# Side-chain swaps in a minibinder against a RelE/ParE family protein

The target is a plasmid stabilization system protein of the RelE/ParE family, from Coriobacteriales.

Target sequence: MYKVEYLPLALRDVTEIVSYIAGDLQNPRAAEKLAQEFMAVGDGLQSMPYRRRVYQTIRPLAHEYRALRVENYLMFYWIDEDAQVVTVARVIYRGASIASKLAPVS

Starting binder: SKEATERAYLRLGEEIIEALKKLKKSGKITEKHYKEYVEVVKDFIKDAIKDPLNAELIKFAQIFYKKLKKKNQ

Co-folded model of the target and the binder:
């Protein structure tokens, strides 16, 4: 079993999404459900994290990312097999510029 | 009451920060990530206190805290 960790950027991404849906869209029930789905999907990475293919990019990135879709969002993660750790780095709206959001992650 | 709710939210933030500090001390997170996590948690609590429509951030913070407690065990 892998340990699943969230980078601070991923945590901020989730909180901004939840705040937007609850506040700007006036839908706190949908916001709560989505937050719970992010955590459930992230916990699922404890097993079978390789079942998702490597996310292909033109731009070289610091990590070999894989993506999981949760509703309109993508959870980006990489696997450190030696440490047995899966790191969730970003949670990005699937219509956004993915490369721009991933490039600063070190 | 609003004051009791605010006090509870601030206490939750303090508990999360304490759990993060234990992870840093035990080497499970870096000093850099610890500082970044603390900044995010403080923003959660502040936003939840400022506007009742952001109370869902408190539910997320409680889930995050539960995960931190497990990781410290």
């Amino acid at each position: 079993m892998y340990k699943v960790e969230y980078l601070p950027l991923a945590l901020r991404d989730v909180t901004e999404i939840v705040s937007y849906i609850a506040g700007d869209l006036q839908n706190p029930r949908a916001a709560e459900k989505l937050a719970q789905e992010f955590m459930a999907v992230g916990d699922g990475l404890q097993s079978m994290p390789y079942r998702r293919r490597v996310y292909q990019t033109i731009r070289p990135l610091a990590h070999e990312y894989r993506a999981l879709r949760v509703e309109n969002y993508l959870m980006f993660y990489w696997i450190d097999e030696d440490a047995q750790v899966v790191t969730v780095a970003r949670v990005i709206y699937r219509g956004a510029s993915i490369a721009s959001k991933l490039a600063p992650v070190s | 009451s609003k004051e009791a709710t605010e006090r509870a939210y601030l206490r939750l933030g303090e508990e999360i920060i304490e759990a993060l500090k234990k992870l840093k001390k035990s080497g499970k997170i870096t000093e850099k990530h610890y500082k970044e996590y603390v900044e995010v948690v403080k923003d959660f609590i502040k936003d939840a206190i400022k506007d009742p429509l952001n109370a869902e951030l408190i539910k997320f913070a409680q889930i995050f805290y539960k995960k931190l407690k497990k990781k410290n065990q």

Structures and outcomes here are computed, not measured: every verdict on binding is a prediction from a modelled interface.

## Helix 2 and its neighbours

Problem 1. The starting binder has no reliable pose on the target, so its contacts are unknown. How do the binder swaps Y37V and F60G fare?

Solution. The variant scores below the start and cannot be placed reliably either. Removing two aromatic rings may cost packing surface, but no contacts confirm this.

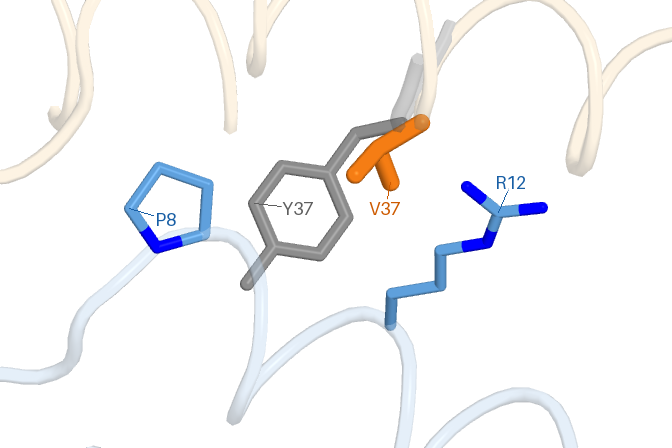
Y37V near target P8 and R12, with the old binder overlaid on the new pose; the old side chain is gray, the new one orange and target residues blue. Here and below, any dashes link polar atoms that lie close in one sampled model; some don't hold up in repeat predictions, and the text doesn't count them.

Problem 2. Again from the start, what if Y37W enlarges a ring in helix 2 while E56Y adds one to helix 3?

Solution. The pair is predicted to be harmful. The pose stays uncertain, leaving the cause unexplained.

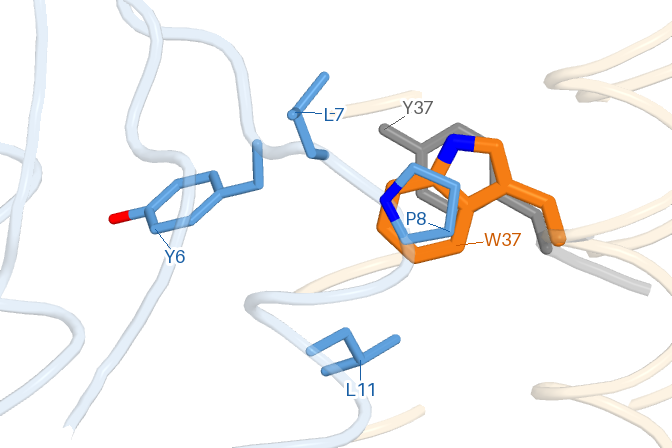
Y37W beside target Y6, L7, P8 and L11.

Problem 3. What does Y37P do alone?

Solution. It scores below the start, still without a settled pose. Proline lacks a backbone amide hydrogen and may disrupt helix 2.

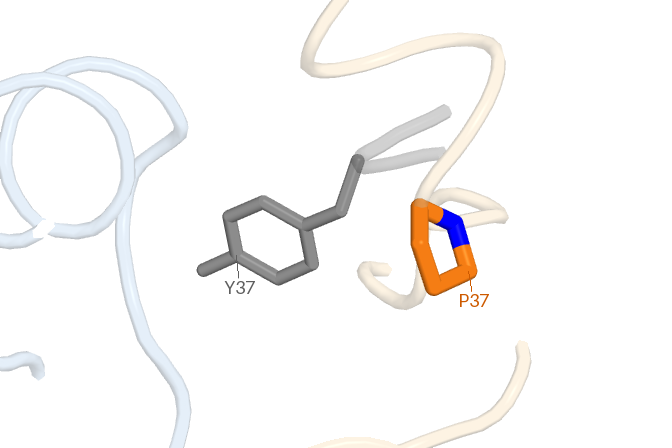
Y37P, with the old binder overlaid on the new pose and no target residue nearby.

Problem 4. How does the start respond to two arginines in helix 2, H33R and Y37R?

Solution. These swaps are predicted to be harmful, with no dependable contacts to say why. Every trial so far removes Y37, which suggests that the tyrosine is useful.

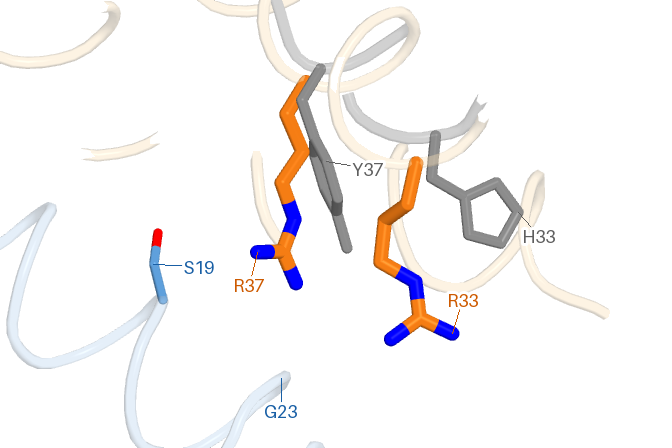
H33R and Y37R with target S19 and G23, the old binder overlaid on the new pose.

Problem 5. Further along helix 2, D47R replaces a short acid with a long, basic side chain. What follows?

Solution. The variant scores above the start and becomes the best design so far. It has a defined pose, in which R47 rests against target T15 and S19 and hydrogen-bonds to that serine. Arginine probably reaches a polar patch that aspartate cannot.

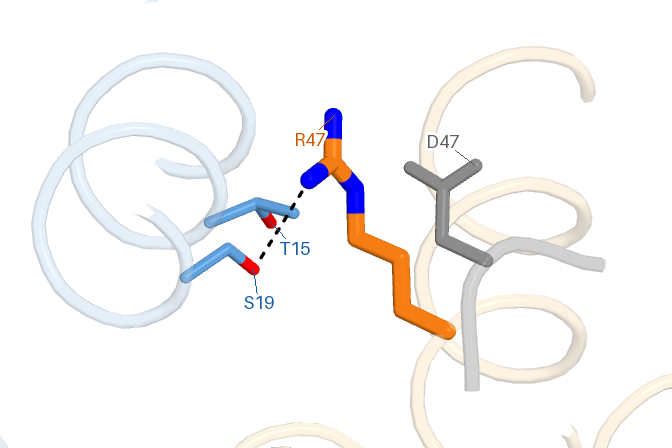
D47R beside target T15 and S19.

Problem 6. What happens when R47T puts a small polar residue in place of the arginine touching target T15 and S19?

Solution. It scores below the best design so far, and the pose becomes uncertain. Threonine can form hydrogen bonds but is probably too short here. R47 stays.

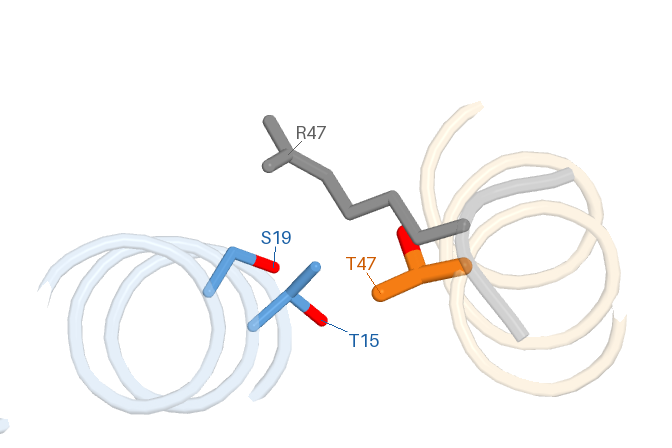
R47T beside target T15 and S19.

## The chain ends and the loop before helix 3

Problem 7. Binder S1 makes no lasting contact with the target. Does S1N matter?

Solution. The swap is predicted to be harmless, scoring about level, and is not kept. N1 also lacks a steady partner, the likely reason. Elsewhere, binder E56 and F60 gain contact with target A35, while F60 leaves target Y6 and L11.

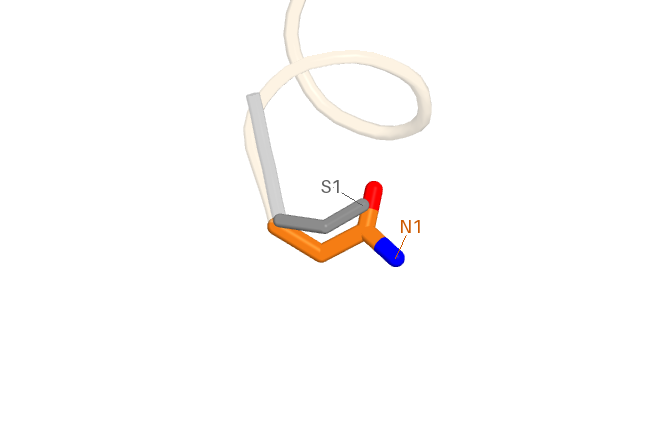
S1N, with no target residue close enough to draw.

Problem 8. Binder L53, in the loop, touches target P28, and K71 in helix 3 forms a salt bridge with target E5. How do L53Y and K71H fare?

Solution. They score far below the best design so far, with no reliable pose. Tyrosine may crowd the loop, and the mostly neutral histidine may lose the salt bridge; either could be responsible.

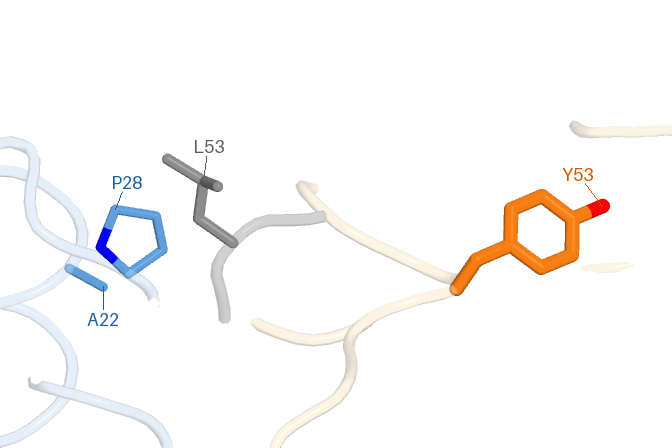
L53Y near target A22 and P28, overlaid on the earlier pose.

## The contact faces of helices 2 and 3

Problem 9. Binder Y37 hydrogen-bonds to the backbone of target Y6 and lies against target L7, P8 and L11. Binder F44 covers target L11 and T15. What comes of Y37W with F44T?

Solution. The pair is predicted to be very harmful, and the pose is no longer clear. Tryptophan lacks tyrosine's hydroxyl and threonine offers less nonpolar surface than phenylalanine, so both swaps may contribute.

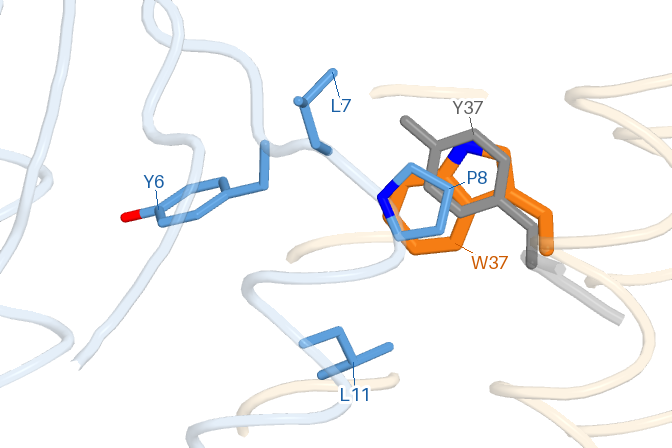
Y37W beside target Y6, L7, P8 and L11.

Problem 10. R47K keeps a positive charge at the position touching target T15 and S19. How does lysine compare?

Solution. It scores far below arginine and leaves the binder's placement uncertain. Charge alone seems insufficient. With aspartate and threonine also scoring lower, the likely need is reach combined with arginine's flat, hydrogen-bonding guanidinium group.

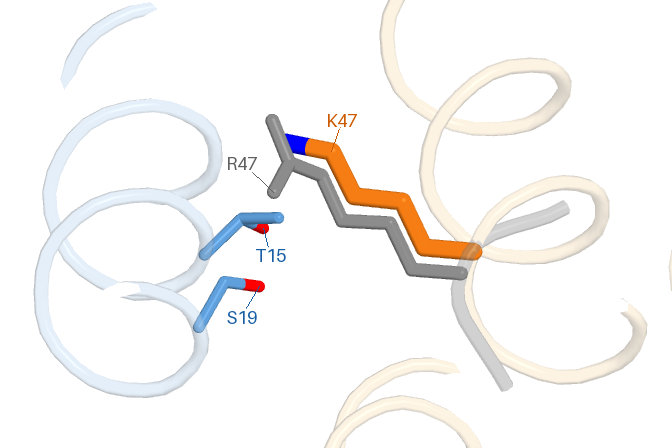
R47K beside target T15 and S19.

Problem 11. In helix 2, E36 touches target P8, and V40 sits against target L11 and R12. What do E36F and V40E do?

Solution. Together they are predicted to be strongly harmful, and no trustworthy pose remains. Glutamate might pair with target R12, but burying its charge against target L11 is probably costly. The share due to E36F is unknown.

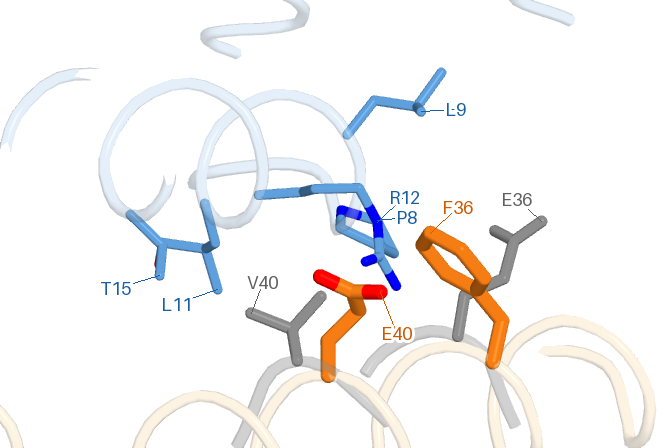
E36F and V40E near target P8, L11, R12 and T15, overlaid on the earlier pose.

Problem 12. Binder F44 contacts target L11 and T15, while binder E56 presses against the like-charged target E32. What is the effect of F44Q with E56Q?

Solution. The variant scores far below the best design so far and has no settled pose. Losing hydrophobic packing at position 44 may outweigh any relief of repulsion, though the trial does not separate the swaps.

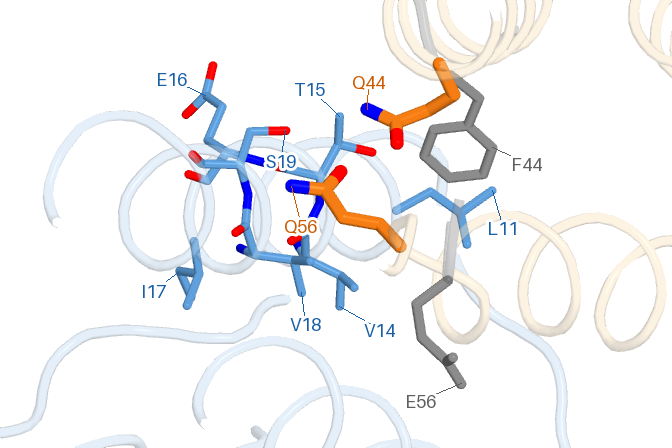
F44Q and E56Q with target residues including L11, T15, V18 and S19, overlaid on the earlier pose.

Problem 13. Binder Y37 hydrogen-bonds to the target backbone at Y6. In helix 3, K67 does likewise at target V4 and leans on target V4 and Y6. How do Y37I and K67V fare?

Solution. The prediction is that they are very harmful, and the pose becomes doubtful. Neither new side chain can form a hydrogen bond, so the binder may lose its hold on the target strand.

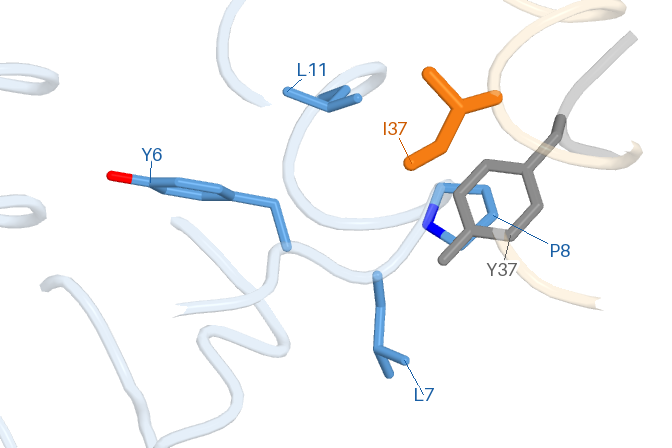
Y37I beside target Y6, L7, P8 and L11.

## The loop and its flanking helices

Problem 14. Binder L53 touches target P28, and E56, early in helix 3, lies against target E32. What happens with L53K and E56P?

Solution. The pair scores far above the best design so far, and both swaps are carried forward. P56 nestles among target A22, P28, A31 and E32, while K53 touches target Q26. Proline removes a charge repulsion, offers a compact nonpolar ring and is often tolerated in a helix's first turn. That may explain the gain, but neither swap is tested alone.

Elsewhere, binder R47 gains a salt bridge with target E16, although binder D43 also nears that acid. Binder K59 moves from target M39 to E32, F44 loses target L11, and F60 loses target Y6.

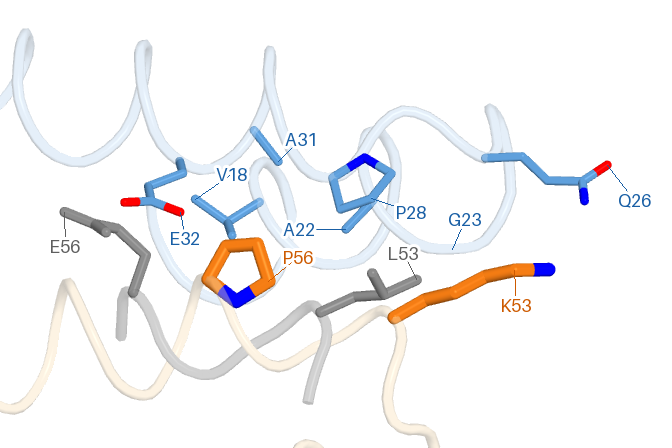
L53K and E56P among target A22, Q26, P28, A31 and E32.

Problem 15. Binder F44 now touches target T15, and K53 touches target Q26. What results from F44I with K53L, which restores the starting leucine?

Solution. These swaps are predicted to be helpful and give the new best design so far. I44 keeps the contact with target T15, and L53 lies against target G23 and P28. Binder D43 gains a salt bridge with target R12, while R47 leaves target T15. The aliphatic side chains may fit these surfaces better, though the credit cannot be divided. Lysine at 53 is evidently not essential.

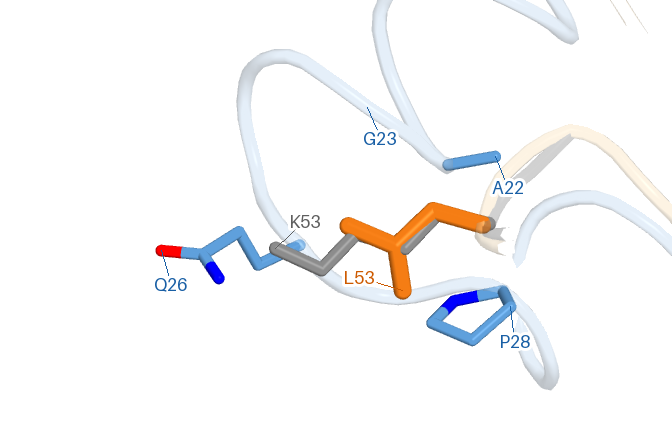
K53L beside target A22, G23, Q26 and P28.

Problem 16. In the binder loop, N54 hydrogen-bonds to target S19. What does N54R change?

Solution. It scores about the same as the best design so far, and N54 stays. R54 bonds to target S19, including its backbone, touches target S19 and G23, and forms a salt bridge with target D24. Binder L53 shifts from target G23 to Q26, and L57 meets target S19. The added contacts bring no clear benefit, perhaps because ordering and desolvating arginine offsets them.

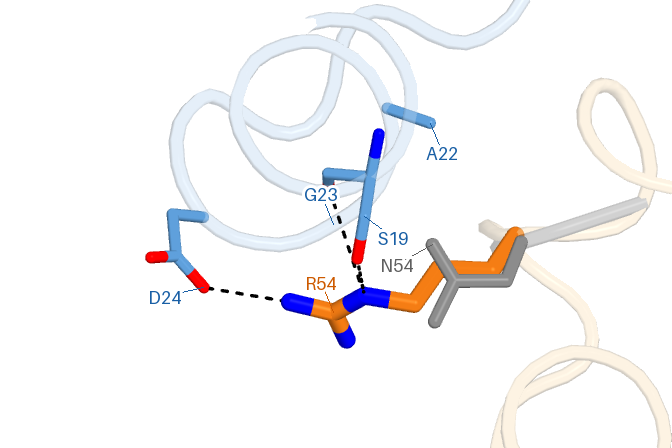
N54R beside target S19, A22, G23 and D24.

Problem 17. Binder E36 touches target P8, and V40 meets target L11 and R12. How do E36K and V40W fare?

Solution. The pair is predicted to be harmless, with no clear gain, and is not kept. K36 still touches target P8. W40 keeps target L11 and trades R12 for a hydrogen bond to T15, while binder Y37 loses target L7. Position 40 seems to accept bulk more readily than a negative charge, though both tests also change position 36.

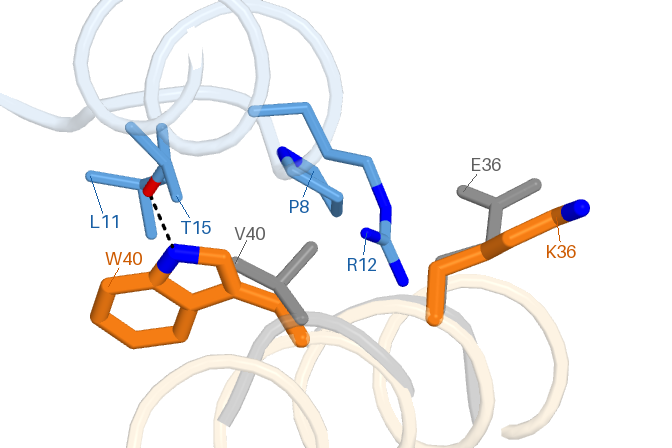
E36K and V40W beside target P8, L11, R12 and T15.

## The whole interface

The best design overall comes from trial 15. It carries F44I, D47R and E56P, scores far above the start and has a confidently predicted interface.

Final binder: SKEATERAYLRLGEEIIEALKKLKKSGKITEKHYKEYVEVVKDIIKRAIKDPLNAPLIKFAQIFYKKLKKKNQ

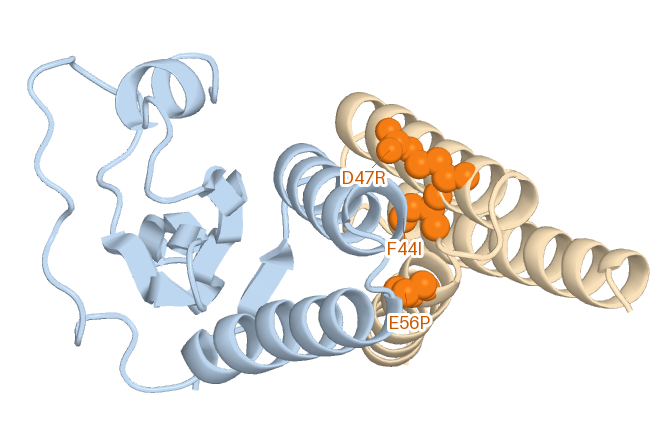
The final complex, with the target pale blue, the binder pale orange and side chains that differ from the start as orange spheres.

The predictions favor a nonpolar binder face along target L11, V14, T15 and V18, supplied by V40, I44, L57, F60 and F64, with I63 against target M39. At one end, they favor tyrosine at binder position 37, packing around target P8 and bonding to the backbone of target Y6. Binder K67 adds a salt bridge with target D43.

Further along, the best-isolated preference is arginine at binder position 47, facing target E16 and S19. Around target P28, the predictions favor leucine at binder position 53 and proline at 56.

They argue against replacing Y37 or R47, even with similar residues. More tentatively, since these swaps come in pairs, they disfavor a polar side chain at binder position 44, an acid at 40, and an acid at 56 beside target E32.